# Mutating a nanobody against a Fusobacterium crAss001_48 related protein

The target was a crAss001_48 related protein from Fusobacterium, possibly a single domain of it: MEHIKRMETELAELEERIQKAQYFLKKELSEPKFTDEIQRMELSCQIEYMINYARILKDRITYDTKKLNV

The starting nanobody, numbered sequentially along its chain, was: QVQLQESGGGLVQAGGSLRLSCAASGSIDSFNSMGWYRQAPGKEREFVATIGWAGITTYADSVKGRFTISRDNAKNTVYLQMNSLKPEDTAVYYCAVSRVYYTDSADDVDYWGQGTQVTVSS

The two are predicted to dock like this:
Amino acid sequence: MEHIKRMETELAELEERIQKAQYFLKKELSEPKFTDEIQRMELSCQIEYMINYARILKDRITYDTKKLNV
Amino acid sequence: QVQLQESGGGLVQAGGSLRLSCAASGSIDSFNSMGWYRQAPGKEREFVATIGWAGITTYADSVKGRFTISRDNAKNTVYLQMNSLKPEDTAVYYCAVSRVYYTDSADDVDYWGQGTQVTVSS
């Protein structure tokens, strides 16, 4: 139970970071102020890894929650 | 493959309330937000609200304080509680799912529901 709550907290924090990064990248793609093309490409790749991490956390939370209720 | 089923639309007097529901079925592993968009006659489809898996919400400025989005992850269902309705809220409301976490554009949506009519009379 404690590790599920830790994963839920981690997921919420990760989702917030993803949202902020996607917002920043969207703004910079339309009107660059702080980034060059290489930095934007690297940030885009970083966001993809963060999204995949979030997906795995969701899968782990779902599986571990089901085990407790079986 | 994702299927979306909306319900809860209807006719209501100004100042009234409605609650929309949208149940998602199929694989949602790649979809990170659920939300609502609306389209009034002669206008483009506009963002209303979105909610991430962990419950982080975003609202259009025009509905902040009046509408509340929520989701039930066990049922894969998103809800929109609409209070203090105005004639300007009259539109077809579409359920949406997206792989992106931040969206303010219909172009970010991966799957749409069929839509449910909300009509607010004065």

All structures and binding outcomes described here were computed, and none was measured.

## 1. I56→S

The I56→S candidate was predicted to bind about as strongly as the starting design. In the binder's CDR2, I56 lay against target E15, E16 and Q19, whereas serine made a hydrogen bond to E15. The polar contact may have compensated for the lost packing. The starting design remained the incumbent.

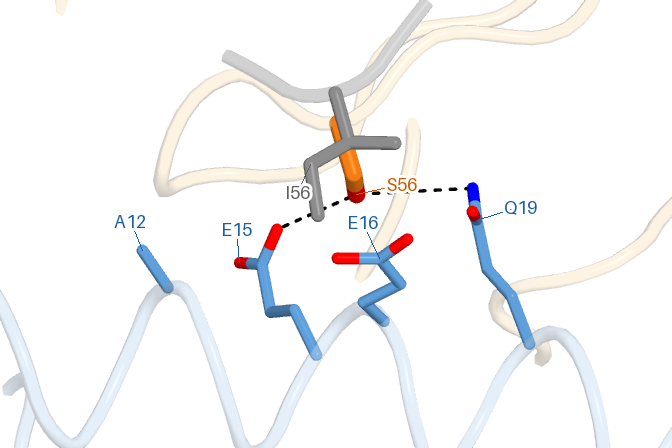
I56→S beside target A12, E15, E16 and Q19, with the old side chain gray, the new one orange and target residues blue. Dashes in these pictures mark polar contacts in a single prediction; some don't hold up in repeat predictions, and the text doesn't count them.

## 2. W53→F

With W53→F in the sequence, predicted affinity was lower. The CDR2 tryptophan rested against target L11 and K58, and its backbone hydrogen-bonded to E15. The candidate could not be placed reliably, so its contacts were unknown, but a smaller ring may have covered the leucine and the lysine's hydrocarbon stem less well. W53 was retained.

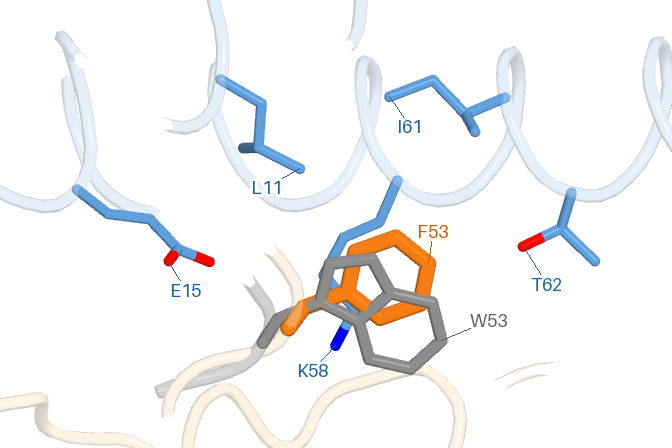
W53→F with target L11, E15, K58, I61 and T62.

## 3. N32→Q/G52→Y

For modelled binding, N32→Q/G52→Y was neutral. N32 in CDR1 had only grazed target I51 and K58, as G52 in CDR2 had grazed target E15. The candidate's position on the target was uncertain, so contacts could not explain why the larger side chains were tolerated. Neither mutation was kept.

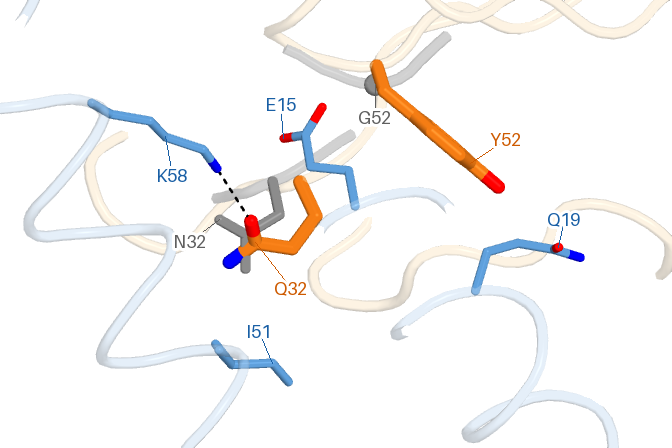
N32→Q/G52→Y with target E15, Q19, I51 and K58.

## 4. D29→S/A54→M

D29→S/A54→M tightened the binder's predicted hold relative to the incumbent. In CDR1, D29 had sat near another negative charge, target D59; serine removed that pairing and formed a backbone hydrogen bond with target K58. In CDR2, methionine preserved the alanine's packing on target L11 and A12 and its backbone bond to E15, while extending the packing to E8 and E15.

Elsewhere, binder T57 gained a backbone hydrogen bond to target Q19, binder R99 a salt bridge to target E48, and binder V100 contact with target I51. Reduced repulsion and broader packing were both plausible causes, and their effects could not be separated. This candidate became the incumbent.

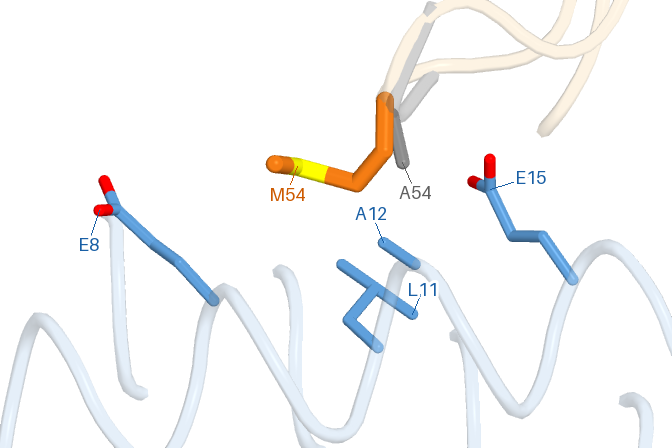
The binder's A54→M mutation with target E8, L11, A12 and E15.

## 5. N32→L/Y102→W

According to the model, N32→L/Y102→W likely diminished binding. In the incumbent, N32 hydrogen-bonded to target K58, while Y102 in CDR3 lay against target Q22, Y23 and K26 and made a backbone bond to Q22. The candidate docked differently, and neither new residue held a consistent contact. Either mutation could have unsettled the earlier arrangement, and both were discarded.

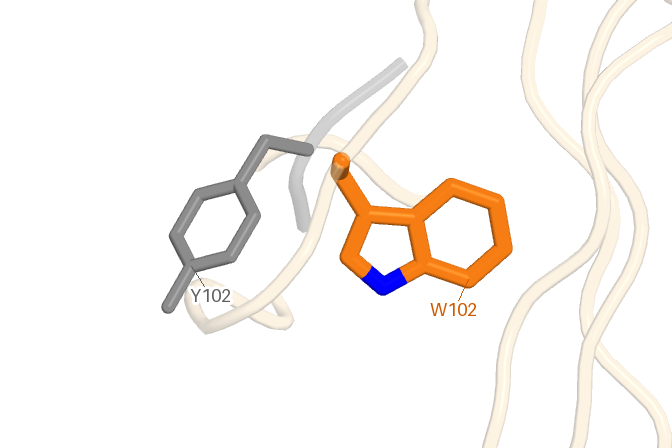
Y102→W, with the old binder laid onto the new pose and no target residue close enough to draw.

## 6. M54→G

The prediction for M54→G was a setback. Glycine kept the backbone hydrogen bond to target E15 but gave up the methionine's packing on E8, L11, A12 and E15. Binder T57 also lost its bond to target Q19, and binder Y101 its contact with target A54. This suggested that a side chain covering the patch was useful, although it did not test methionine against the original alanine. M54 stayed.

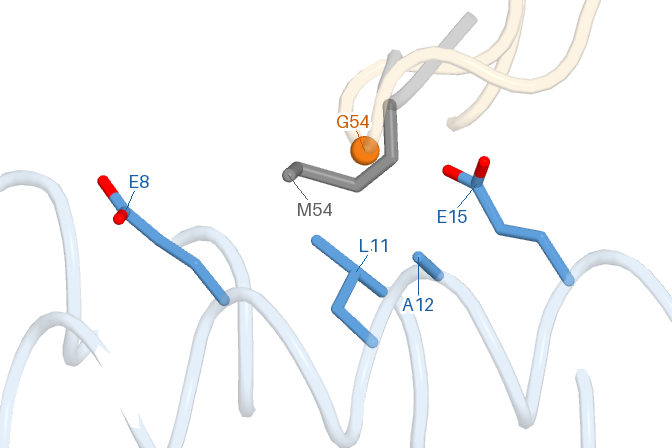
M54→G with target E8, L11, A12 and E15.

## 7. V100→L

The V100→L candidate was expected to bind more strongly than the incumbent. At this CDR3 position, valine had touched target I51, whereas leucine lay against target Q22. The neighboring binder residue Y101 picked up I51 and a backbone hydrogen bond to target Q19, and binder S105 bonded to target K26.

In exchange, binder S29 and F31 lost backbone bonds to target K58, and M54 lost contact with target E8. The longer leucine may have seated CDR3 well enough to outweigh these losses. V100→L was carried forward.

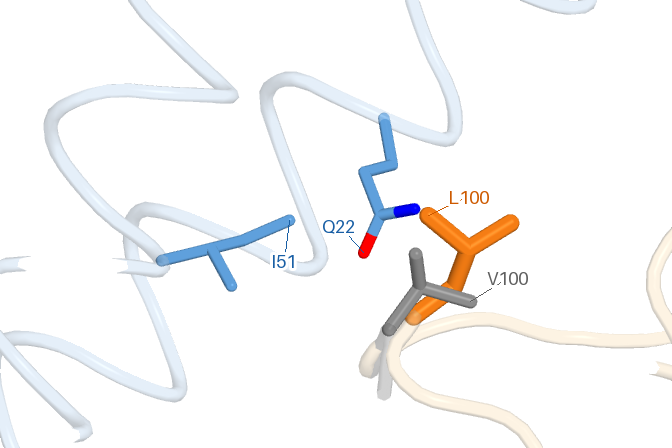
V100→L with target Q22 and I51.

## 8. Y101→F

Once Y101→F was in the sequence, computed affinity was higher. The CDR3 tyrosine had packed against target E15, I18, I51 and A54, with backbone hydrogen bonds to Q19 and Q22 and a further hydrogen bond to K58. Phenylalanine gave up the K58 bond, kept the rest and added packing on Q19. Binder W53 gained contact with target L11, while S105 lost its bond to target K26.

Tyrosine differs from phenylalanine only by a hydroxyl, and burying that group in a largely nonpolar site may have cost more than its hydrogen bond returned. This candidate became the incumbent.

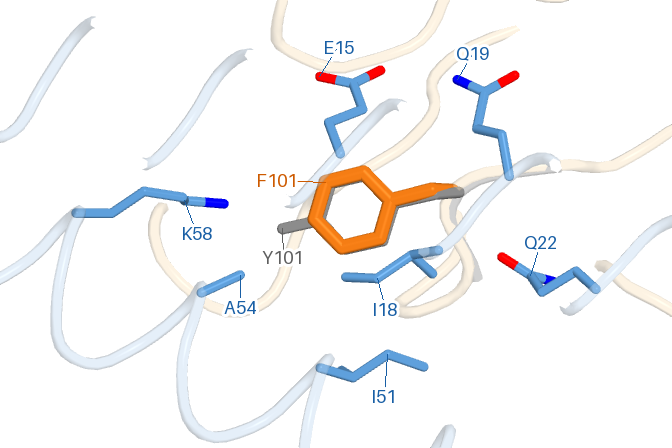
Y101→F with target E15, I18, Q19, Q22, I51, A54 and K58.

## 9. G52→M

For predicted binding, G52→M was strongly detrimental. Methionine packed against target E15 and Q19, which the CDR2 glycine had only brushed, and binder M54, F101 and Y102 gained contact with target E8, Q22 and K26, respectively. However, binder N32 lost its hydrogen bond to target K58, W53 its backbone bond to target E15, and I56 its packing on target Q19. The added bulk apparently displaced interactions worth more than those it created. G52 was retained.

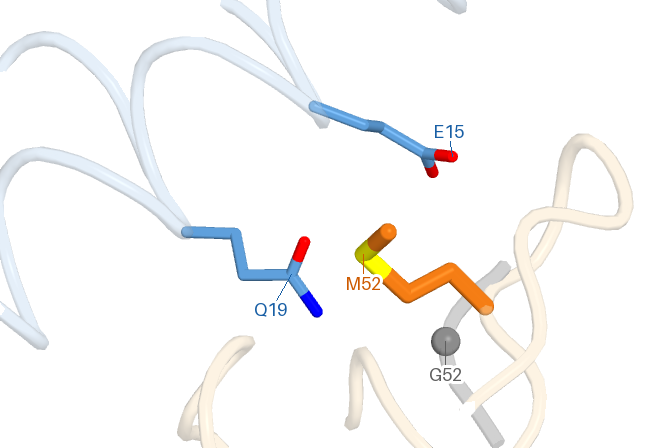
G52→M with target E15 and Q19.

## 10. G52→R

G52→R left the modelled hold on the target far looser than the incumbent's. Glycine lay at the edge of contact with target E15 and Q19, so an arginine could in principle have paired with the glutamate. No dependable arrangement emerged, however. As with methionine, a long side chain may have been hard to accommodate in this incumbent, and the mutation was dropped.

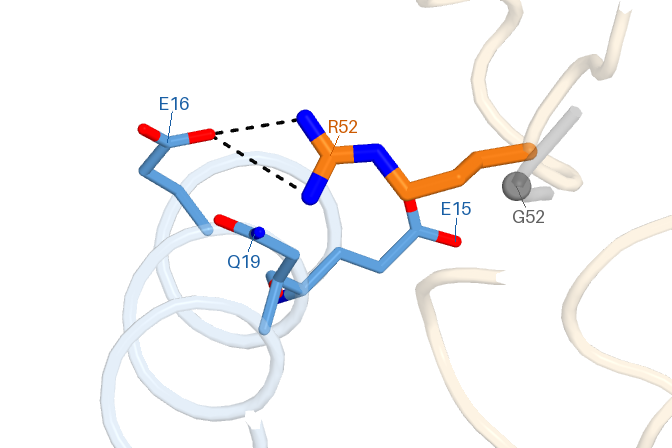
G52→R with target E15, E16 and Q19.

## 11. F101→N

The model indicated that F101→N likely diminished binding greatly. F101 had lain among target E15, I18, Q19, I51 and A54, with backbone bonds to Q19 and Q22. The candidate had no trustworthy placement. A small polar amide presumably could not replace the broad nonpolar face that the ring presented to the isoleucines. The incumbent stood.

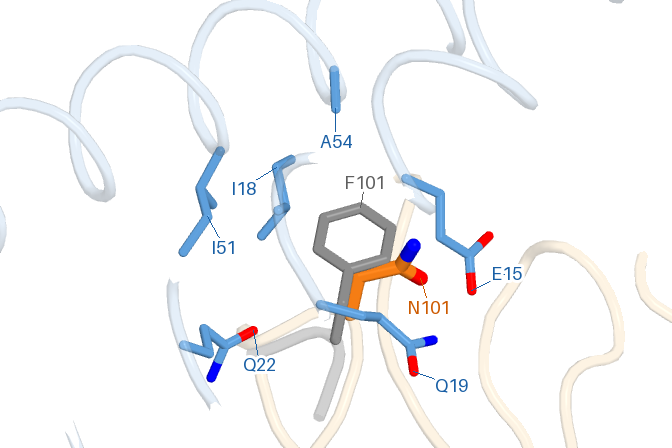
F101→N, laid onto the earlier design's pose, with target E15, I18, Q19, Q22, I51 and A54.

## 12. F31→N

The computed result for F31→N was a large setback. In this incumbent, F31 in CDR1 again made a backbone hydrogen bond to target K58, while the candidate's contacts could not be established. Asparagine has the same backbone, so that bond alone did not explain the result. The ring may have helped to shape the loop, and F31 was kept.

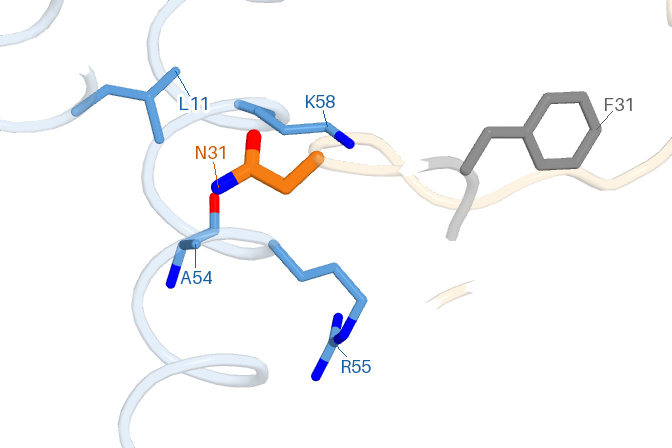
F31→N, laid onto the earlier design's pose, with target L11, A54, R55 and K58.

## 13. F101→W

The F101→W candidate was predicted to bind much less strongly. Phenylalanine had fitted against target I18, I51, A54 and their polar neighbors, but the tryptophan version could not be positioned with confidence. Together with the tyrosine and asparagine results, this suggested a site that favored a nonpolar ring and had limited room. F101 stayed.

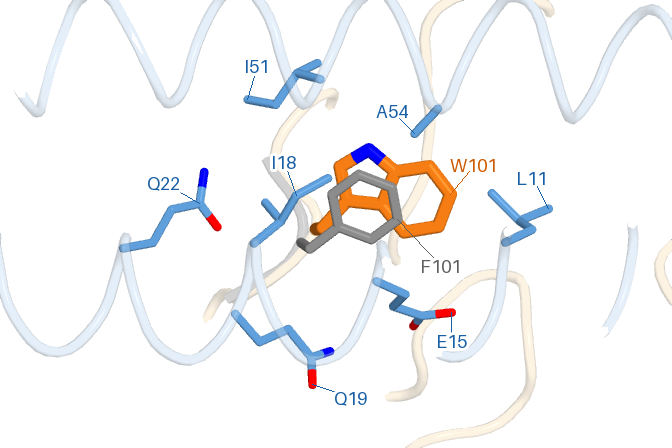
F101→W with target L11, E15, I18, Q19, Q22, I51 and A54.

## 14. I56→F

With I56→F in place, expected affinity was far lower. The CDR2 isoleucine had contacted target E15 and Q19, and phenylalanine reached E16 as well. Meanwhile, binder W53 lost its packing on target L11, and F101 its packing on target Q19. The rigid ring may have enlarged its own footprint by shifting more important residues. The mutation was rejected.

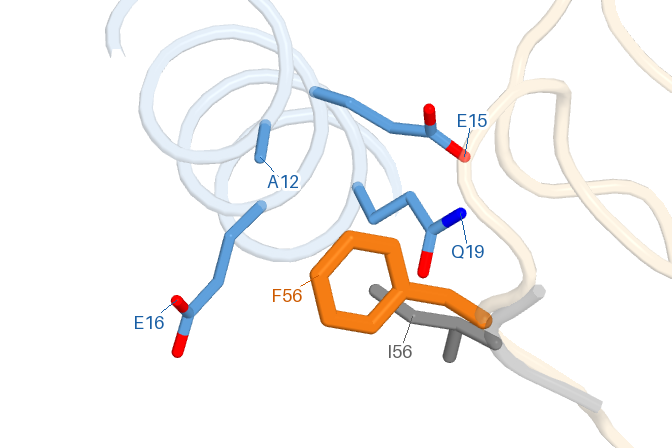
I56→F with target A12, E15, E16 and Q19.

## 15. N32→D/W53→K

For computed binding, N32→D/W53→K was severely detrimental. N32 had hydrogen-bonded to target K58, and W53 had engaged target L11, E15 and K58. The candidate adopted another pose, with D32 packed against and hydrogen-bonded to target S44, near the like charge of E48. K53 touched target M41 and made a backbone bond to E48.

Replacing the indole with a positive charge beside target K58 might have disfavored the original pose, but the mutations were not tested separately. Neither was kept.

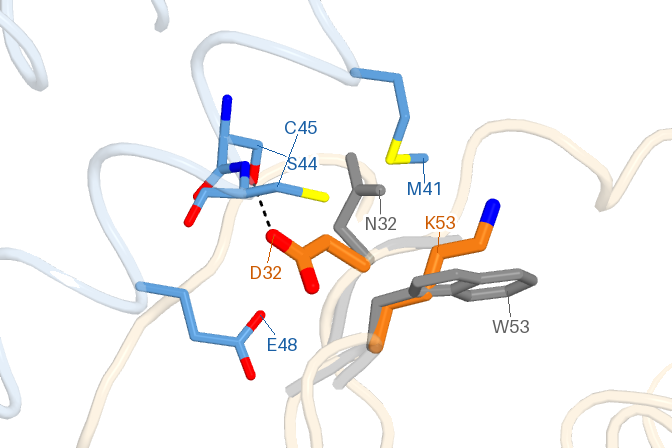
N32→D/W53→K, with the old binder laid onto the new pose, beside target M41, S44, C45 and E48.

## 16. S29→D/D108→W

S29→D/D108→W loosened the predicted hold considerably. In CDR1, S29 had made only glancing contact with target R55 and K58, and the restored aspartate lay against R55. In CDR3, D108 had formed a salt bridge with target K26, which tryptophan scarcely reached. Binder W53 also lost contact with target L11. The missing salt bridge was a plausible cause, though the returning charge at position 29 could have contributed. The incumbent was unchanged.

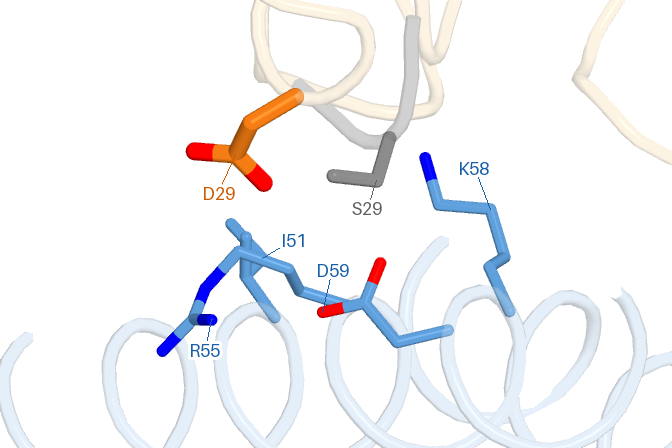
S29→D with target I51, R55, K58 and D59.

## 17. N32→L/L100→S

By the model's estimate, N32→L/L100→S likely weakened binding sharply. The incumbent used N32 to hydrogen-bond with target K58 and L100 to cover target Q22. In the candidate's altered pose, binder L32 met target L29, and S100 had no lasting partner. Both candidates containing N32→L had changed pose, hinting that the polar contact mattered, but each carried a second mutation. The pair was discarded.

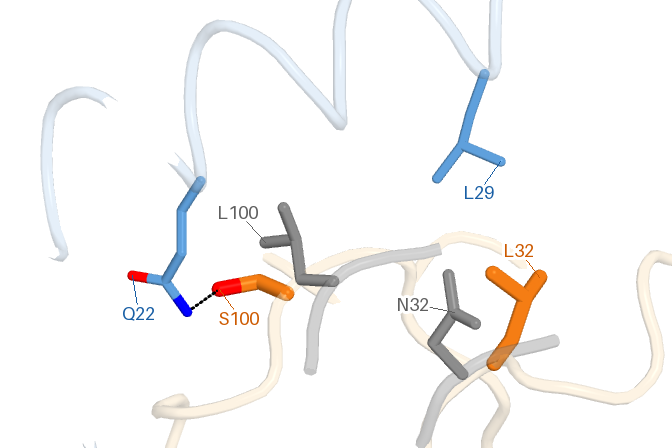
N32→L/L100→S, with the old binder laid onto the new pose, beside target Q22 and L29.

## 18. F31→W

In the predictions, F31→W amounted to a neutral change. F31 had a backbone bond to target K58, whereas tryptophan made no persistent target contact. Since asparagine had fared much worse here, aromatic bulk may have mattered more than that bond, perhaps by supporting CDR1. The incumbent kept F31.

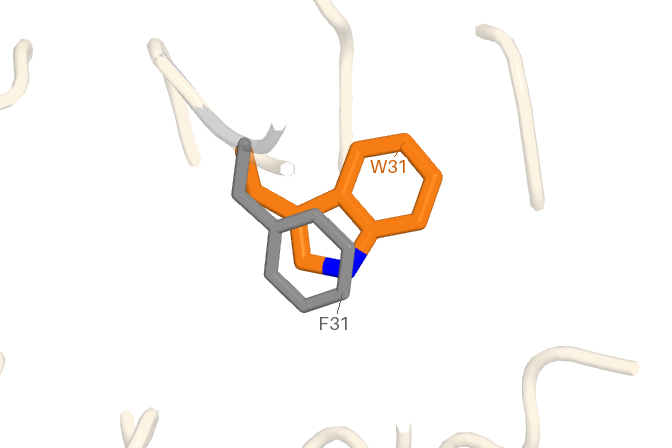
F31→W, with no target residue close enough to draw.

## 19. I56→R

The I56→R candidate was modelled as binding less strongly. Isoleucine had rested on target E15 and Q19; arginine rested on E16 and Q19 and hydrogen-bonded to Q19, without forming a salt bridge to either glutamate. With serine tolerated earlier and phenylalanine disfavored, modest size appeared more important here than complementary charge. I56 was retained.

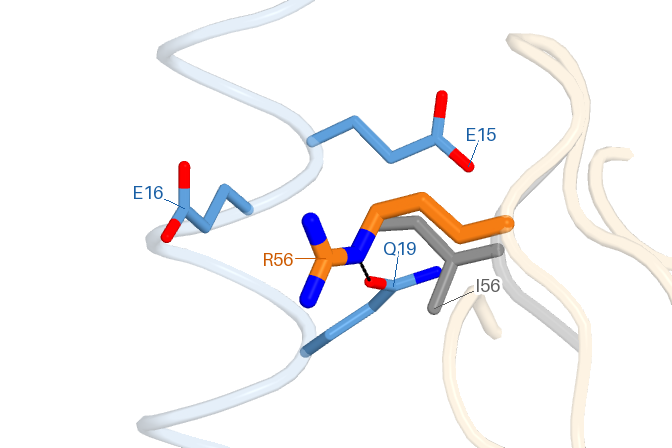
I56→R with target E15, E16 and Q19.

## The final design and what the target favored

The best design was candidate 8, carrying D29→S/A54→M/V100→L/Y101→F: QVQLQESGGGLVQAGGSLRLSCAASGSISSFNSMGWYRQAPGKEREFVATIGWMGITTYADSVKGRFTISRDNAKNTVYLQMNSLKPEDTAVYYCAVSRLFYTDSADDVDYWGQGTQVTVSS

Its predicted binding was far better than that of the starting nanobody, and its interface was modelled with moderate confidence.

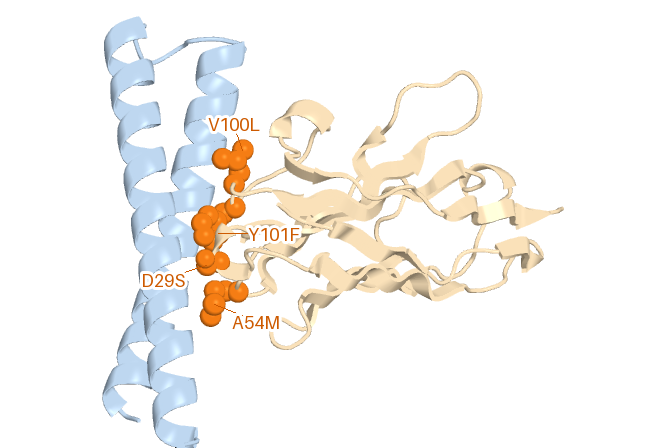
The whole final complex, with the target pale blue, the binder pale orange and side chains that differ from the start as orange spheres.

The predictions favored a binder that covered the target's helical surface with well-fitted nonpolar side chains and backbone hydrogen bonds. In CDR3, position 101 did best as phenylalanine, set against target E15, I18, Q19, I51 and A54. Beside it, leucine was preferred to valine at 100, and Y102 lay along target Q19, Q22 and Y23. In CDR2, tryptophan at 53 and methionine at 54 covered the region around target L11, outperforming phenylalanine and glycine, respectively, and both made backbone bonds to E15.

Polar partners completed the modelled interface: binder N32 with target K58, R99 with target E48, and D104 and D108 with target K26. None was tested alone, nor was the uncharged serine at binder position 29. Position 31 accepted either phenylalanine or tryptophan, and position 56 suited isoleucine or, in the starting design, serine.

The predictions argued against asparagine at binder positions 31 and 101, tryptophan at 101, and large side chains at 56. Glycine was the safest choice at 52, where methionine and arginine were costly, although tyrosine had been neutral in an early double mutant of uncertain pose. Added bulk was best avoided wherever its new contacts came at the expense of those made by the binder's W53 and F101.